Designing a nanobody against an ABM domain-containing protein

This site on an ABM domain-containing protein poses a problem of mixed chemistry. Its strands and helices present aromatic and aliphatic side chains beside acidic and basic ones, so a binder has to cover greasy surface without stranding the neighboring charges. Every complex described here is a computed model, and every outcome is a prediction from those models rather than a measurement.

The target sequence is: MELRVNEPGLFIEELVFQIRPELVKRYVELEYEIMAKELAGLDGFCGWQIWVSETNPGRVTSLYFWKDHASYRNLDQEWLFGKKDEITRAFGAENMTFVRAGHETDRRYQMRSLA

The starting design, a nanobody of 124 residues, is: QWQLVESGGGLVQAGGSLRLSCTASGRNIGGASFGWYRQTAGNEREWVAYIITEYYIRYADSVKGRFTISRDNAKNTVYLQMNSLKPEDTAVYYCAASKYFFWTLKKEEEYDSWGQGTPVTVSS

This is the structural model for those sequences.
Amino acid sequence: MELRVNEPGLFIEELVFQIRPELVKRYVELEYEIMAKELAGLDGFCGWQIWVSETNPGRVTSLYFWKDHASYRNLDQEWLFGKKDEITRAFGAENMTFVRAGHETDRRYQMRSLA
Amino acid sequence: QWQLVESGGGLVQAGGSLRLSCTASGRNIGGASFGWYRQTAGNEREWVAYIITEYYIRYADSVKGRFTISRDNAKNTVYLQMNSLKPEDTAVYYCAASKYFFWTLKKEEEYDSWGQGTPVTVSS
Repeated sequence: MELRVNEPGLFIEELVFQIRPELVKRYVELEYEIMAKELAGLDGFCGWQIWVSETNPGRVTSLYFWKDHASYRNLDQEWLFGKKDEITRAFGAENMTFVRAGHETDRRYQMRSLA
Repeated sequence: QWQLVESGGGLVQAGGSLRLSCTASGRNIGGASFGWYRQTAGNEREWVAYIITEYYIRYADSVKGRFTISRDNAKNTVYLQMNSLKPEDTAVYYCAASKYFFWTLKKEEEYDSWGQGTPVTVSS
């Protein structure tokens, strides 16, 4: 099995929260409506994903994909953090706990069977 | 609930430095967020800095490059290092804590606990 990094990666903002399991769908809806929907038209924004753990109920990973670090870094950070807090206030801060954040280049691995 | 005690205030000449400490008791500070505010007579409290959990630090524009917030979880203490002090930095400085996660902690109602304040006077 062979692993490769095939291309320069995207810049990824990774945010992990522990959320009350019954409220996960509501959180995802708020993040879309308040933040992700507004990012969709920006140059340099490449996508958004939500990952929900099957083995840890309520563990949510939100991923924002940017063309490069500069595209993320050059955003109006006050606006960005304000929108993130708008989500927290609409959802209810008591219903979520911050687990970690990360800022990584997207790493893409290809697996090939070895002959 | 946190019980917060500020220390390190006092009288200092312009251009000088002070380090404020905020020692917490009652609960471990791990995972919590902390802010520093200041207030001059006759005015509302002004946000100075916050440290969001252990990852994100923000400063008011008036103190950027001069003030540094930090935390030492083993000592249950948050610090504000104030350098290049100016007479306009004269105020009572308050430490505050929040158990909830916010990306910006500029609103006073987002903090659960407040210290008693420590006065700082910067003479010309």

Numbering is sequential along each chain and follows no antibody scheme. At the start, the binder's CDR2 loop meets target Phe81, Phe98 and Ala101, while its CDR3 loop reaches both the strands and the helical residues from Glu78 to Glu94. Each mutant is made from, and compared with, the best design so far, called the working design.

With aspartate in place of Glu110 in CDR3, the binder is predicted to bind better. Both acids form a salt bridge with target Arg89, so the contacts do not explain the gain, though the shorter side chain may lose less freedom in making the pair. Asp110 is carried forward.

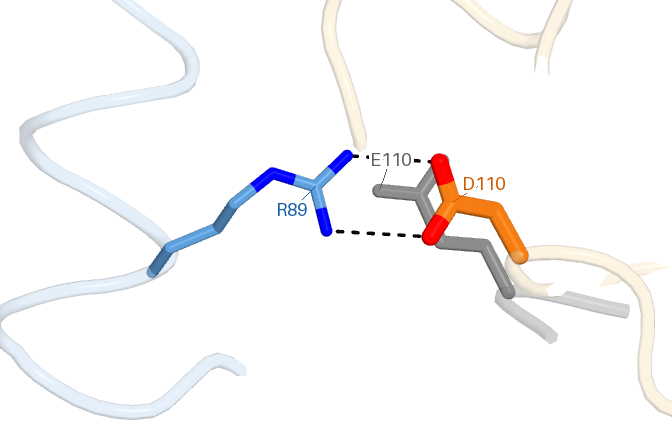
Aspartate in place of Glu110 beside target Arg89, with the old side chain gray, the new one orange and target residues blue. Each close-up shows one of several predicted models, with close polar atoms joined by dashes; the text follows the consensus of the predictions, so the two can differ.

With valine in place of Thr104 in CDR3, predicted binding improves. Threonine rests against target Phe81 and hydrogen-bonds to Asp85 through both side chain and backbone. Valine gives up the hydroxyl but packs against both residues, keeps the backbone bond and adds another to target Arg89. Binder Tyr56 also gains a hydrogen bond to target His103. A small nonpolar group seems to suit this spot, and Val104 joins the working design.

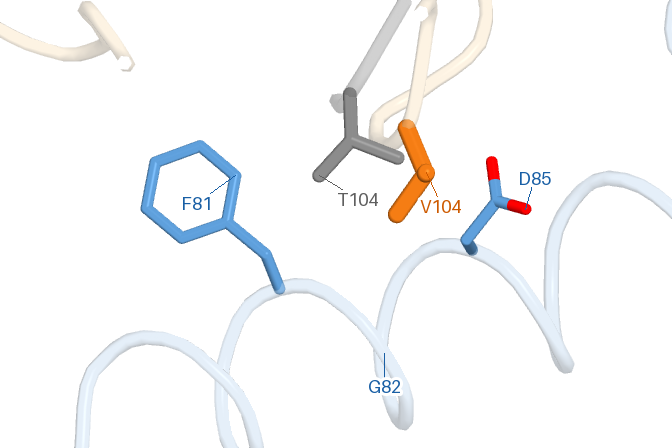
Valine in place of Thr104, with target Phe81, Gly82 and Asp85.

Judged against the working design, a mutant with valine in place of Tyr56, isoleucine in place of Tyr100 and proline in place of Phe102 has a far looser predicted hold. In CDR2, Tyr56 hydrogen-bonds to target Glu13 and His103 and lies against Leu15, Phe81 and Ala101, whereas valine reaches only Phe81. In CDR3, the two rings cover target Arg89, Ala93 and Glu94, and their replacements merely graze the surface. Lost aromatic coverage is a likely cause, but no single mutation can be blamed.

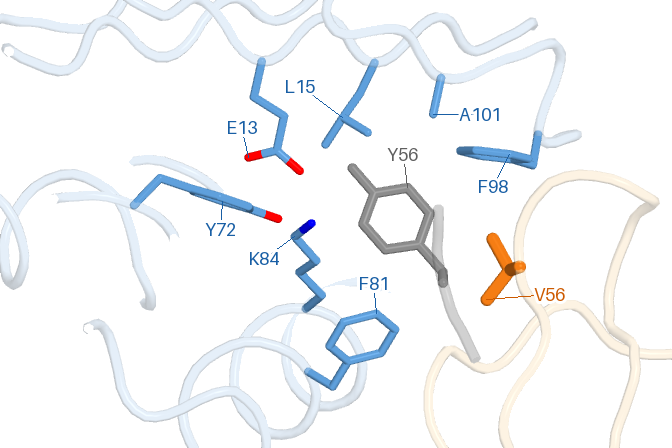
Valine in place of Tyr56, with target residues including Glu13, Leu15, Phe81 and Ala101.

In the modeled complex, serine in place of Thr53 in CDR2 is about neutral for affinity. Either residue sits against target Phe98, which binder Ile52 now also touches. The threonine methyl appears dispensable, but the working design stays as it is.

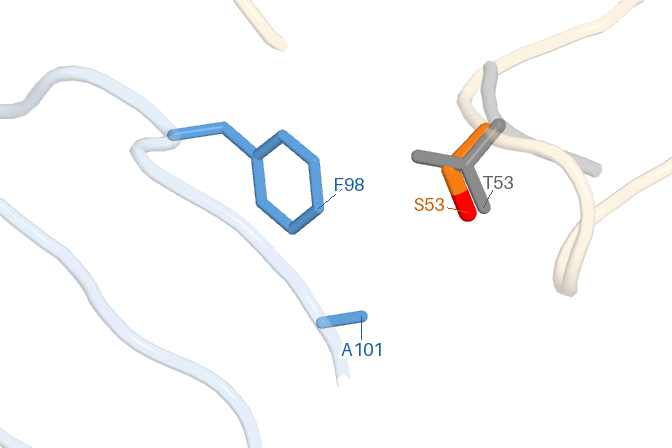
Serine in place of Thr53, near target Phe98 and Ala101.

Once proline is introduced in place of Tyr55 in CDR2, the nanobody is expected to be a weaker binder. Tyrosine spans target Ala101, Gly102 and His103, while proline meets only His103. The smaller footprint probably matters, and proline may also constrain the loop unfavorably.

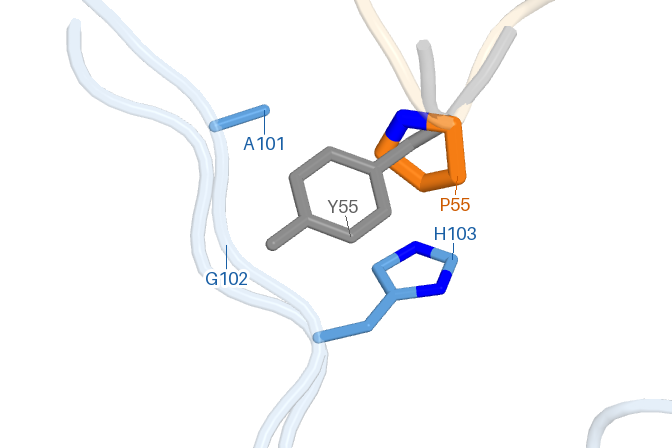
Proline in place of Tyr55, alongside target Ala101, Gly102 and His103.

With proline in place of Tyr56, tyrosine in place of Ile57 and glutamate in place of Phe101, the binder is predicted to bind far worse. The mutant has no reliable placement on the target, so only the old contacts offer clues. Ile57 just brushes target Phe81, but Tyr56 supplies hydrogen bonds and broad packing, and Phe101 in CDR3 lies against target Phe17 and Phe98. A carboxylate would probably suit those rings poorly, although the three effects cannot be separated.

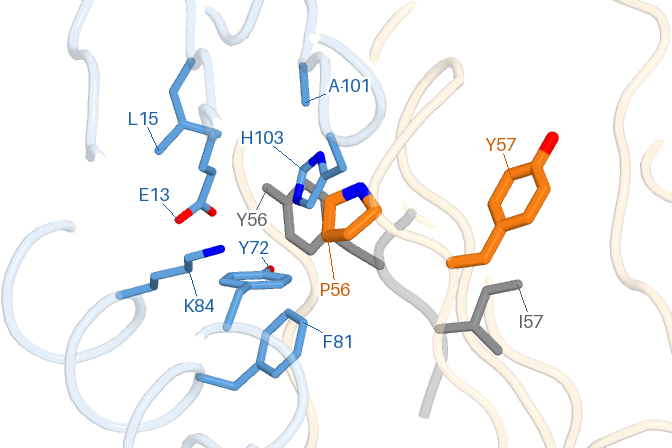
Proline in place of Tyr56 and tyrosine in place of Ile57, with target residues including Glu13, Leu15, Phe81 and His103.

With arginine in place of Trp103 in CDR3, predicted binding suffers greatly. Tryptophan nestles against target Leu15, Phe81, Lys84 and Asp85, hydrogen-bonds to Thr88 and bonds through its backbone to Asp85. With arginine, the model settles on no convincing complex. A flexible, charged donor apparently cannot replace the broad, largely nonpolar indole.

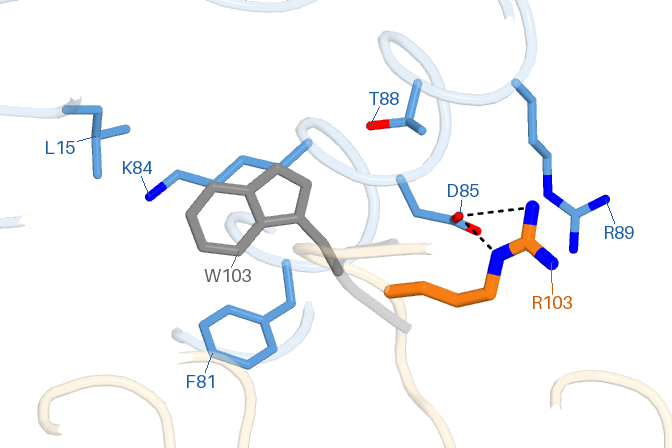
Arginine in place of Trp103, with target Leu15, Phe81, Lys84, Asp85, Thr88 and Arg89.

Compared with the working design, the mutant with methionine in place of Phe101 has much the same predicted hold. Methionine keeps the packing against target Phe17 and Phe98 and adds a backbone hydrogen bond to Thr88, while binder Tyr56 gains packing against target Glu13. A pliable hydrophobic chain seems able to stand in for this ring, but it offers no clear advantage and Phe101 stays.

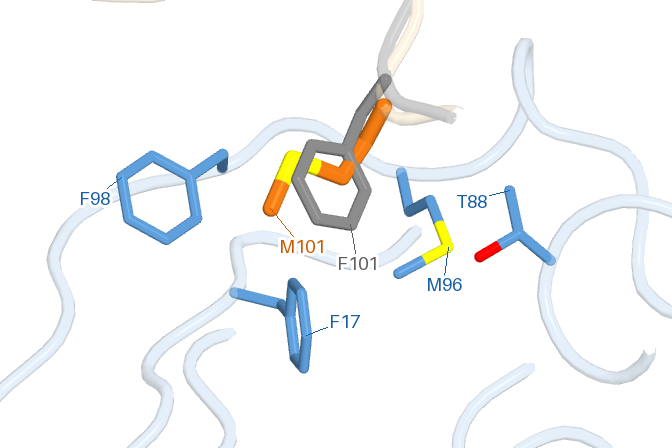
Methionine in place of Phe101, among target Phe17, Thr88, Met96 and Phe98.

Leucine in place of Trp103 is a mutation that sharply reduces computed affinity. No dependable bound arrangement emerges. Leucine is hydrophobic, but it is smaller than tryptophan and has no side-chain donor for target Thr88, which suggests that greasiness alone is insufficient here.

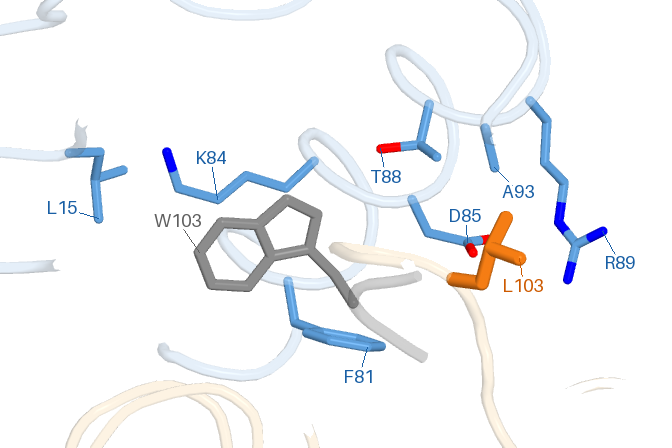
Leucine in place of Trp103, with target residues including Leu15, Phe81, Asp85 and Thr88.

Once arginine stands in place of Lys106 in CDR3, the nanobody is predicted to be neither noticeably tighter nor weaker. Both residues form a salt bridge with target Glu78, so the shape of the positive group seems to matter little. The working design keeps lysine.

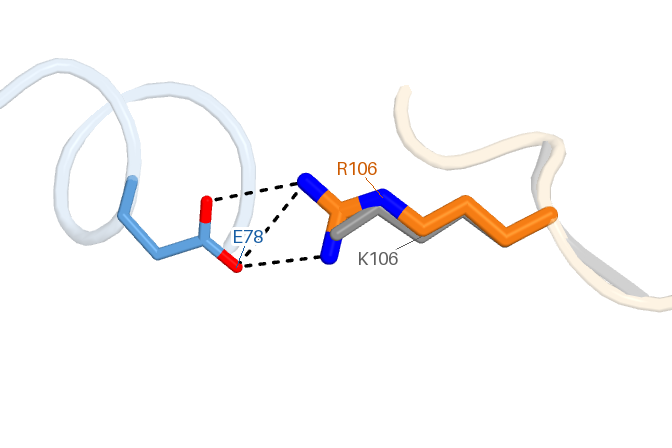
Arginine in place of Lys106, opposite target Glu78.

With threonine in place of Tyr55, serine in place of Tyr56 and leucine in place of Phe102, the binder is expected to bind far worse. Thr55 has no lasting contact with the target, Ser56 retains only target Phe81, and Leu102 keeps target Arg89 but loses Ala93. Shrinking these rings together probably leaves too much surface uncovered, though the share of each is unknown.

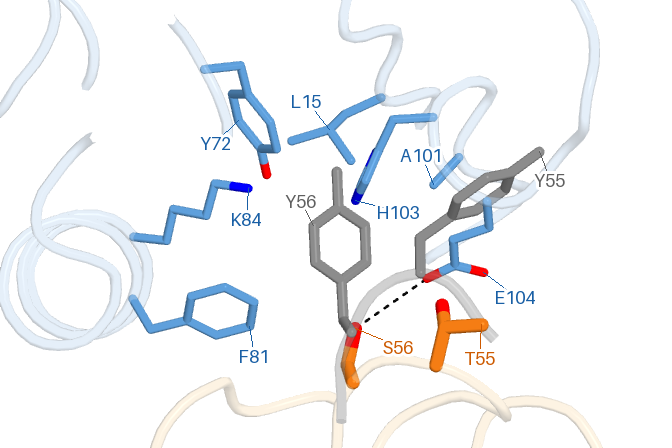
Serine in place of Tyr56 and threonine in place of Tyr55, with target residues including Leu15, Phe81, Ala101 and His103.

As for threonine in place of Tyr55, tryptophan in place of Phe102 and histidine in place of Trp103, predicted binding suffers heavily. The complex is too uncertain for new contacts to be read. Losing Trp103 could be enough, given the single mutants at that position, so this says little about whether position 102 accepts a larger ring.

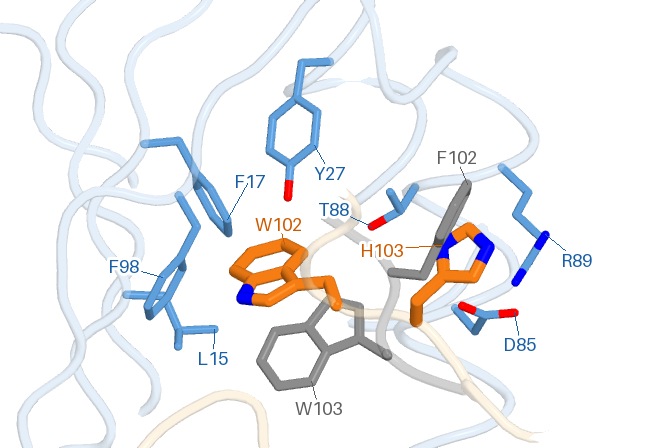
Tryptophan in place of Phe102 and histidine in place of Trp103, laid onto the working design's pose near target Leu15, Phe17, Asp85, Thr88 and Arg89.

Set against the working design, the mutant with isoleucine in place of Phe101 has a looser modeled grip. It still touches target Phe17 and Phe98, so the contact partners do not explain the decline. Since methionine is tolerated, isoleucine's shorter reach or its branching near the backbone may be at fault.

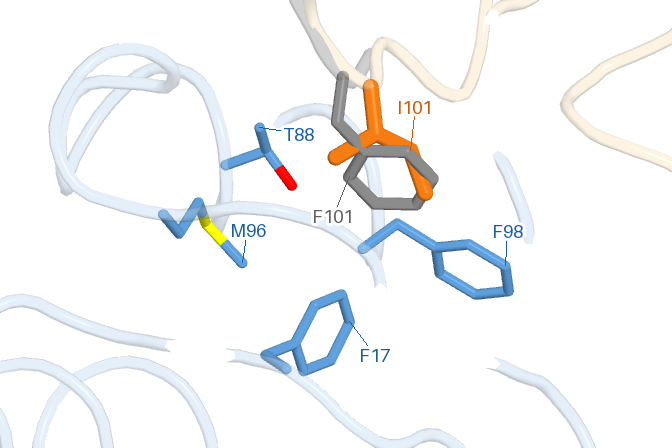
Isoleucine in place of Phe101, among target Phe17, Thr88, Met96 and Phe98.

In the computed complex, glutamate in place of Lys106 greatly lowers affinity. The salt bridge to target Glu78 disappears, and the new acid finds no stable partner. The binder also shifts, and its Trp103 loses the hydrogen bond to target Thr88. Repulsion between the acids is a reasonable inference, consistent with arginine serving as well as lysine.

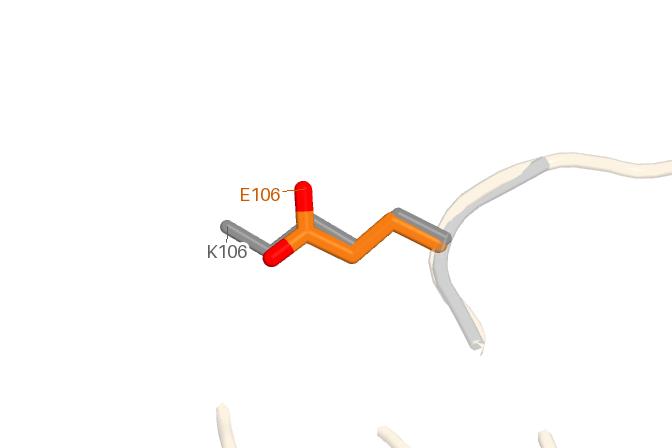
Glutamate in place of Lys106, with the old binder laid onto the new pose and no target residue near enough to draw.

Once methionine is put in place of Trp103, the nanobody becomes a far weaker binder in the prediction. It cannot be placed on the target with confidence. The chain that substitutes for Phe101 presumably lacks the flat surface that tryptophan presents to target Leu15 and Lys84, as well as its donor for Thr88.

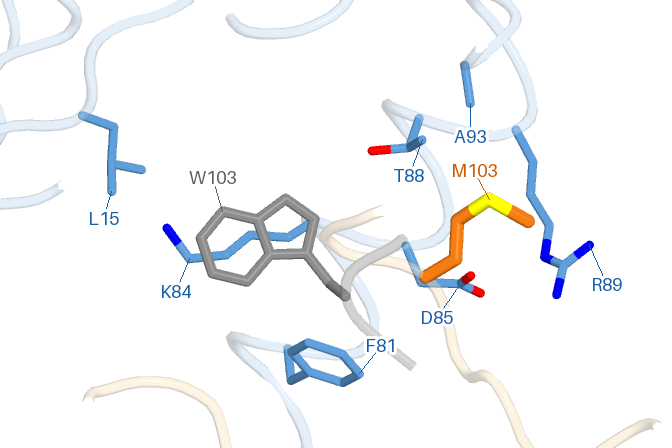
Methionine in place of Trp103, with target residues including Leu15, Lys84, Asp85 and Thr88.

With tryptophan in place of Tyr50 in CDR2, the binder is predicted to bind worse. Tyrosine only skims target Phe81, whereas tryptophan packs against it, so the contacts do not account for the loss. The larger ring may crowd other binder residues gathered around that phenylalanine.

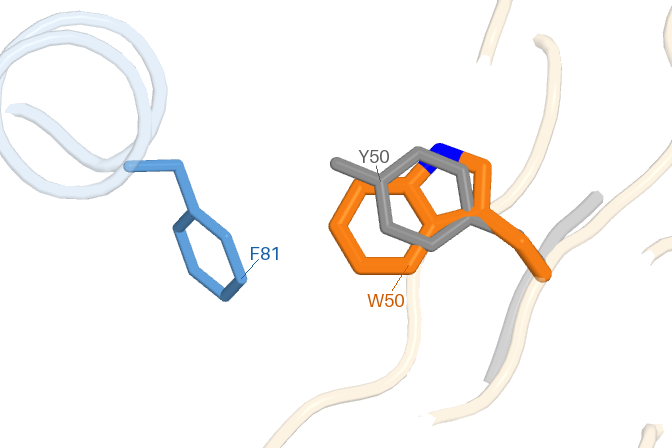
Tryptophan in place of Tyr50, beside target Phe81.

With lysine in place of Trp103, expected binding falls steeply. Again no trustworthy complex forms in the model. Lysine removes the indole and would bring a positive charge close to target Leu15 and Lys84. Because uncharged replacements also fare badly, the missing ring is the likelier common cause.

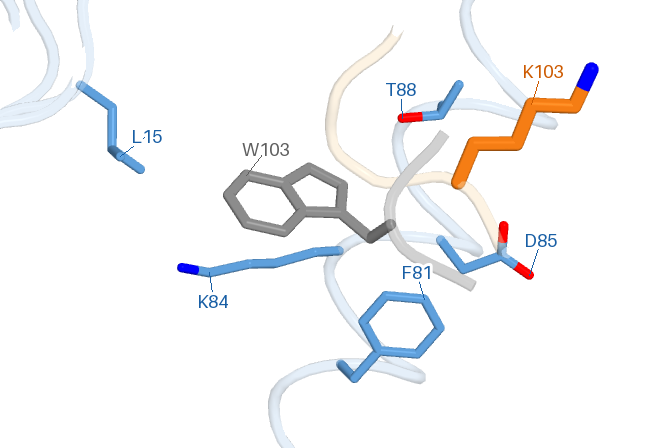
Lysine in place of Trp103, with target Leu15, Phe81, Lys84, Asp85 and Thr88.

Judged against the working design, a mutant with serine in place of Thr53, alanine in place of Ser98 and serine in place of Asp112 has a firmer predicted hold. Ser53 stays against target Phe98, binder Ile52 joins it there, and binder Phe101 gains contact with target Met96. CDR3 positions 98 and 112 make no persistent target contact before or after, so they may act through loop shape. Ser53 alone is about neutral, which points to the other mutations or to the combination. All three are carried forward.

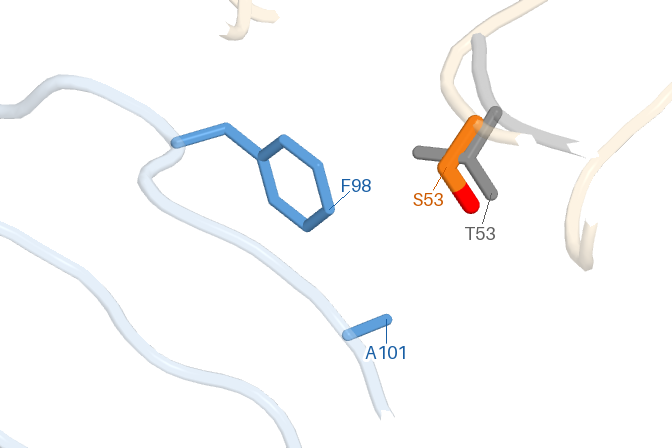
Serine in place of Thr53, with target Phe98 and Ala101.

For the binder in complex with the target, glutamate in place of Val104 greatly reduces predicted affinity. Valine lies against target Phe81 and Asp85, with backbone bonds to Asp85 and Arg89, while the mutant has no well-defined binding mode. A longer, charged chain between an aromatic ring and another acid probably fits much worse than either valine or threonine. Val104 stays.

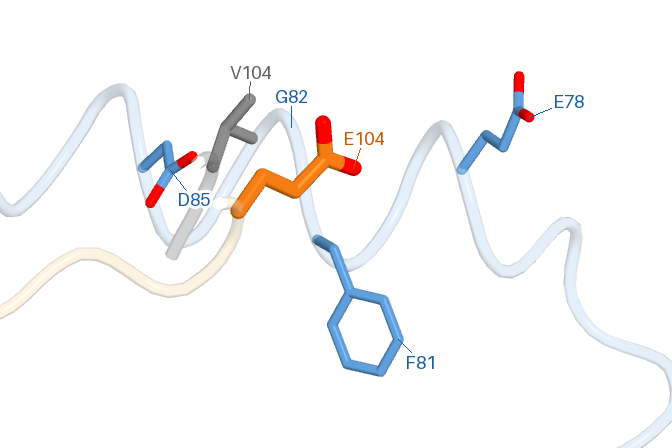
Glutamate in place of Val104, with target Glu78, Phe81, Gly82 and Asp85.

The best design overall carries serine in place of Thr53, alanine in place of Ser98, valine in place of Thr104, aspartate in place of Glu110 and serine in place of Asp112. It is predicted to bind far better than the starting design, and its interface is modeled with confidence.

Its sequence is: QWQLVESGGGLVQAGGSLRLSCTASGRNIGGASFGWYRQTAGNEREWVAYIISEYYIRYADSVKGRFTISRDNAKNTVYLQMNSLKPEDTAVYYCAAAKYFFWVLKKEEDYSSWGQGTPVTVSS

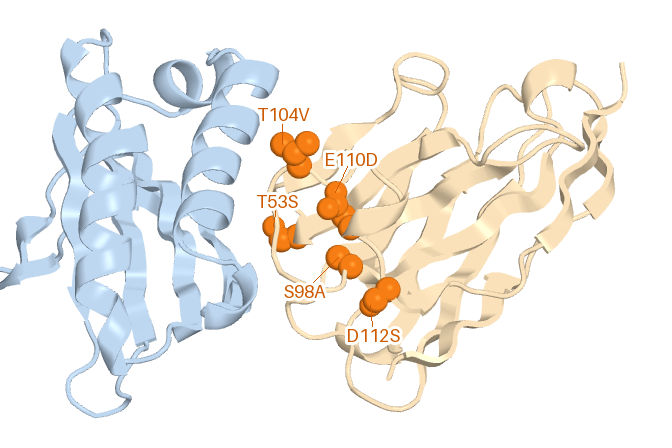
The whole final complex, with the target pale blue, the binder pale orange and the side chains that differ from the start as orange spheres.

The predictions favor a binder with an aromatic core and complementary charges around it. Binder position 103 calls for tryptophan, which in the final model packs against target Leu15, Phe17, Lys84 and Asp85 and hydrogen-bonds to Thr88. Position 104 favors compact, nonpolar valine against target Phe81, and position 101 accepts phenylalanine or methionine against target Phe17 and Phe98. Binder Tyr55 and Tyr56 cover the strands, and Tyr100 and Phe102 cover the helical surface near target Ala93, although of these four only Tyr55 is tested alone. Position 53 takes serine or threonine. The favored charges are lysine or arginine at 106, facing target Glu78, and aspartate at 110, facing target Arg89. Binder Ser53, Ala98 and Ser112 are best kept as a set.

The same predictions argue against replacing binder Trp103, putting an acid at 104 or 106, or removing several interface rings at once. They also disfavor proline at 55, isoleucine at 101 and tryptophan at 50, the last two despite keeping or adding contact with the target.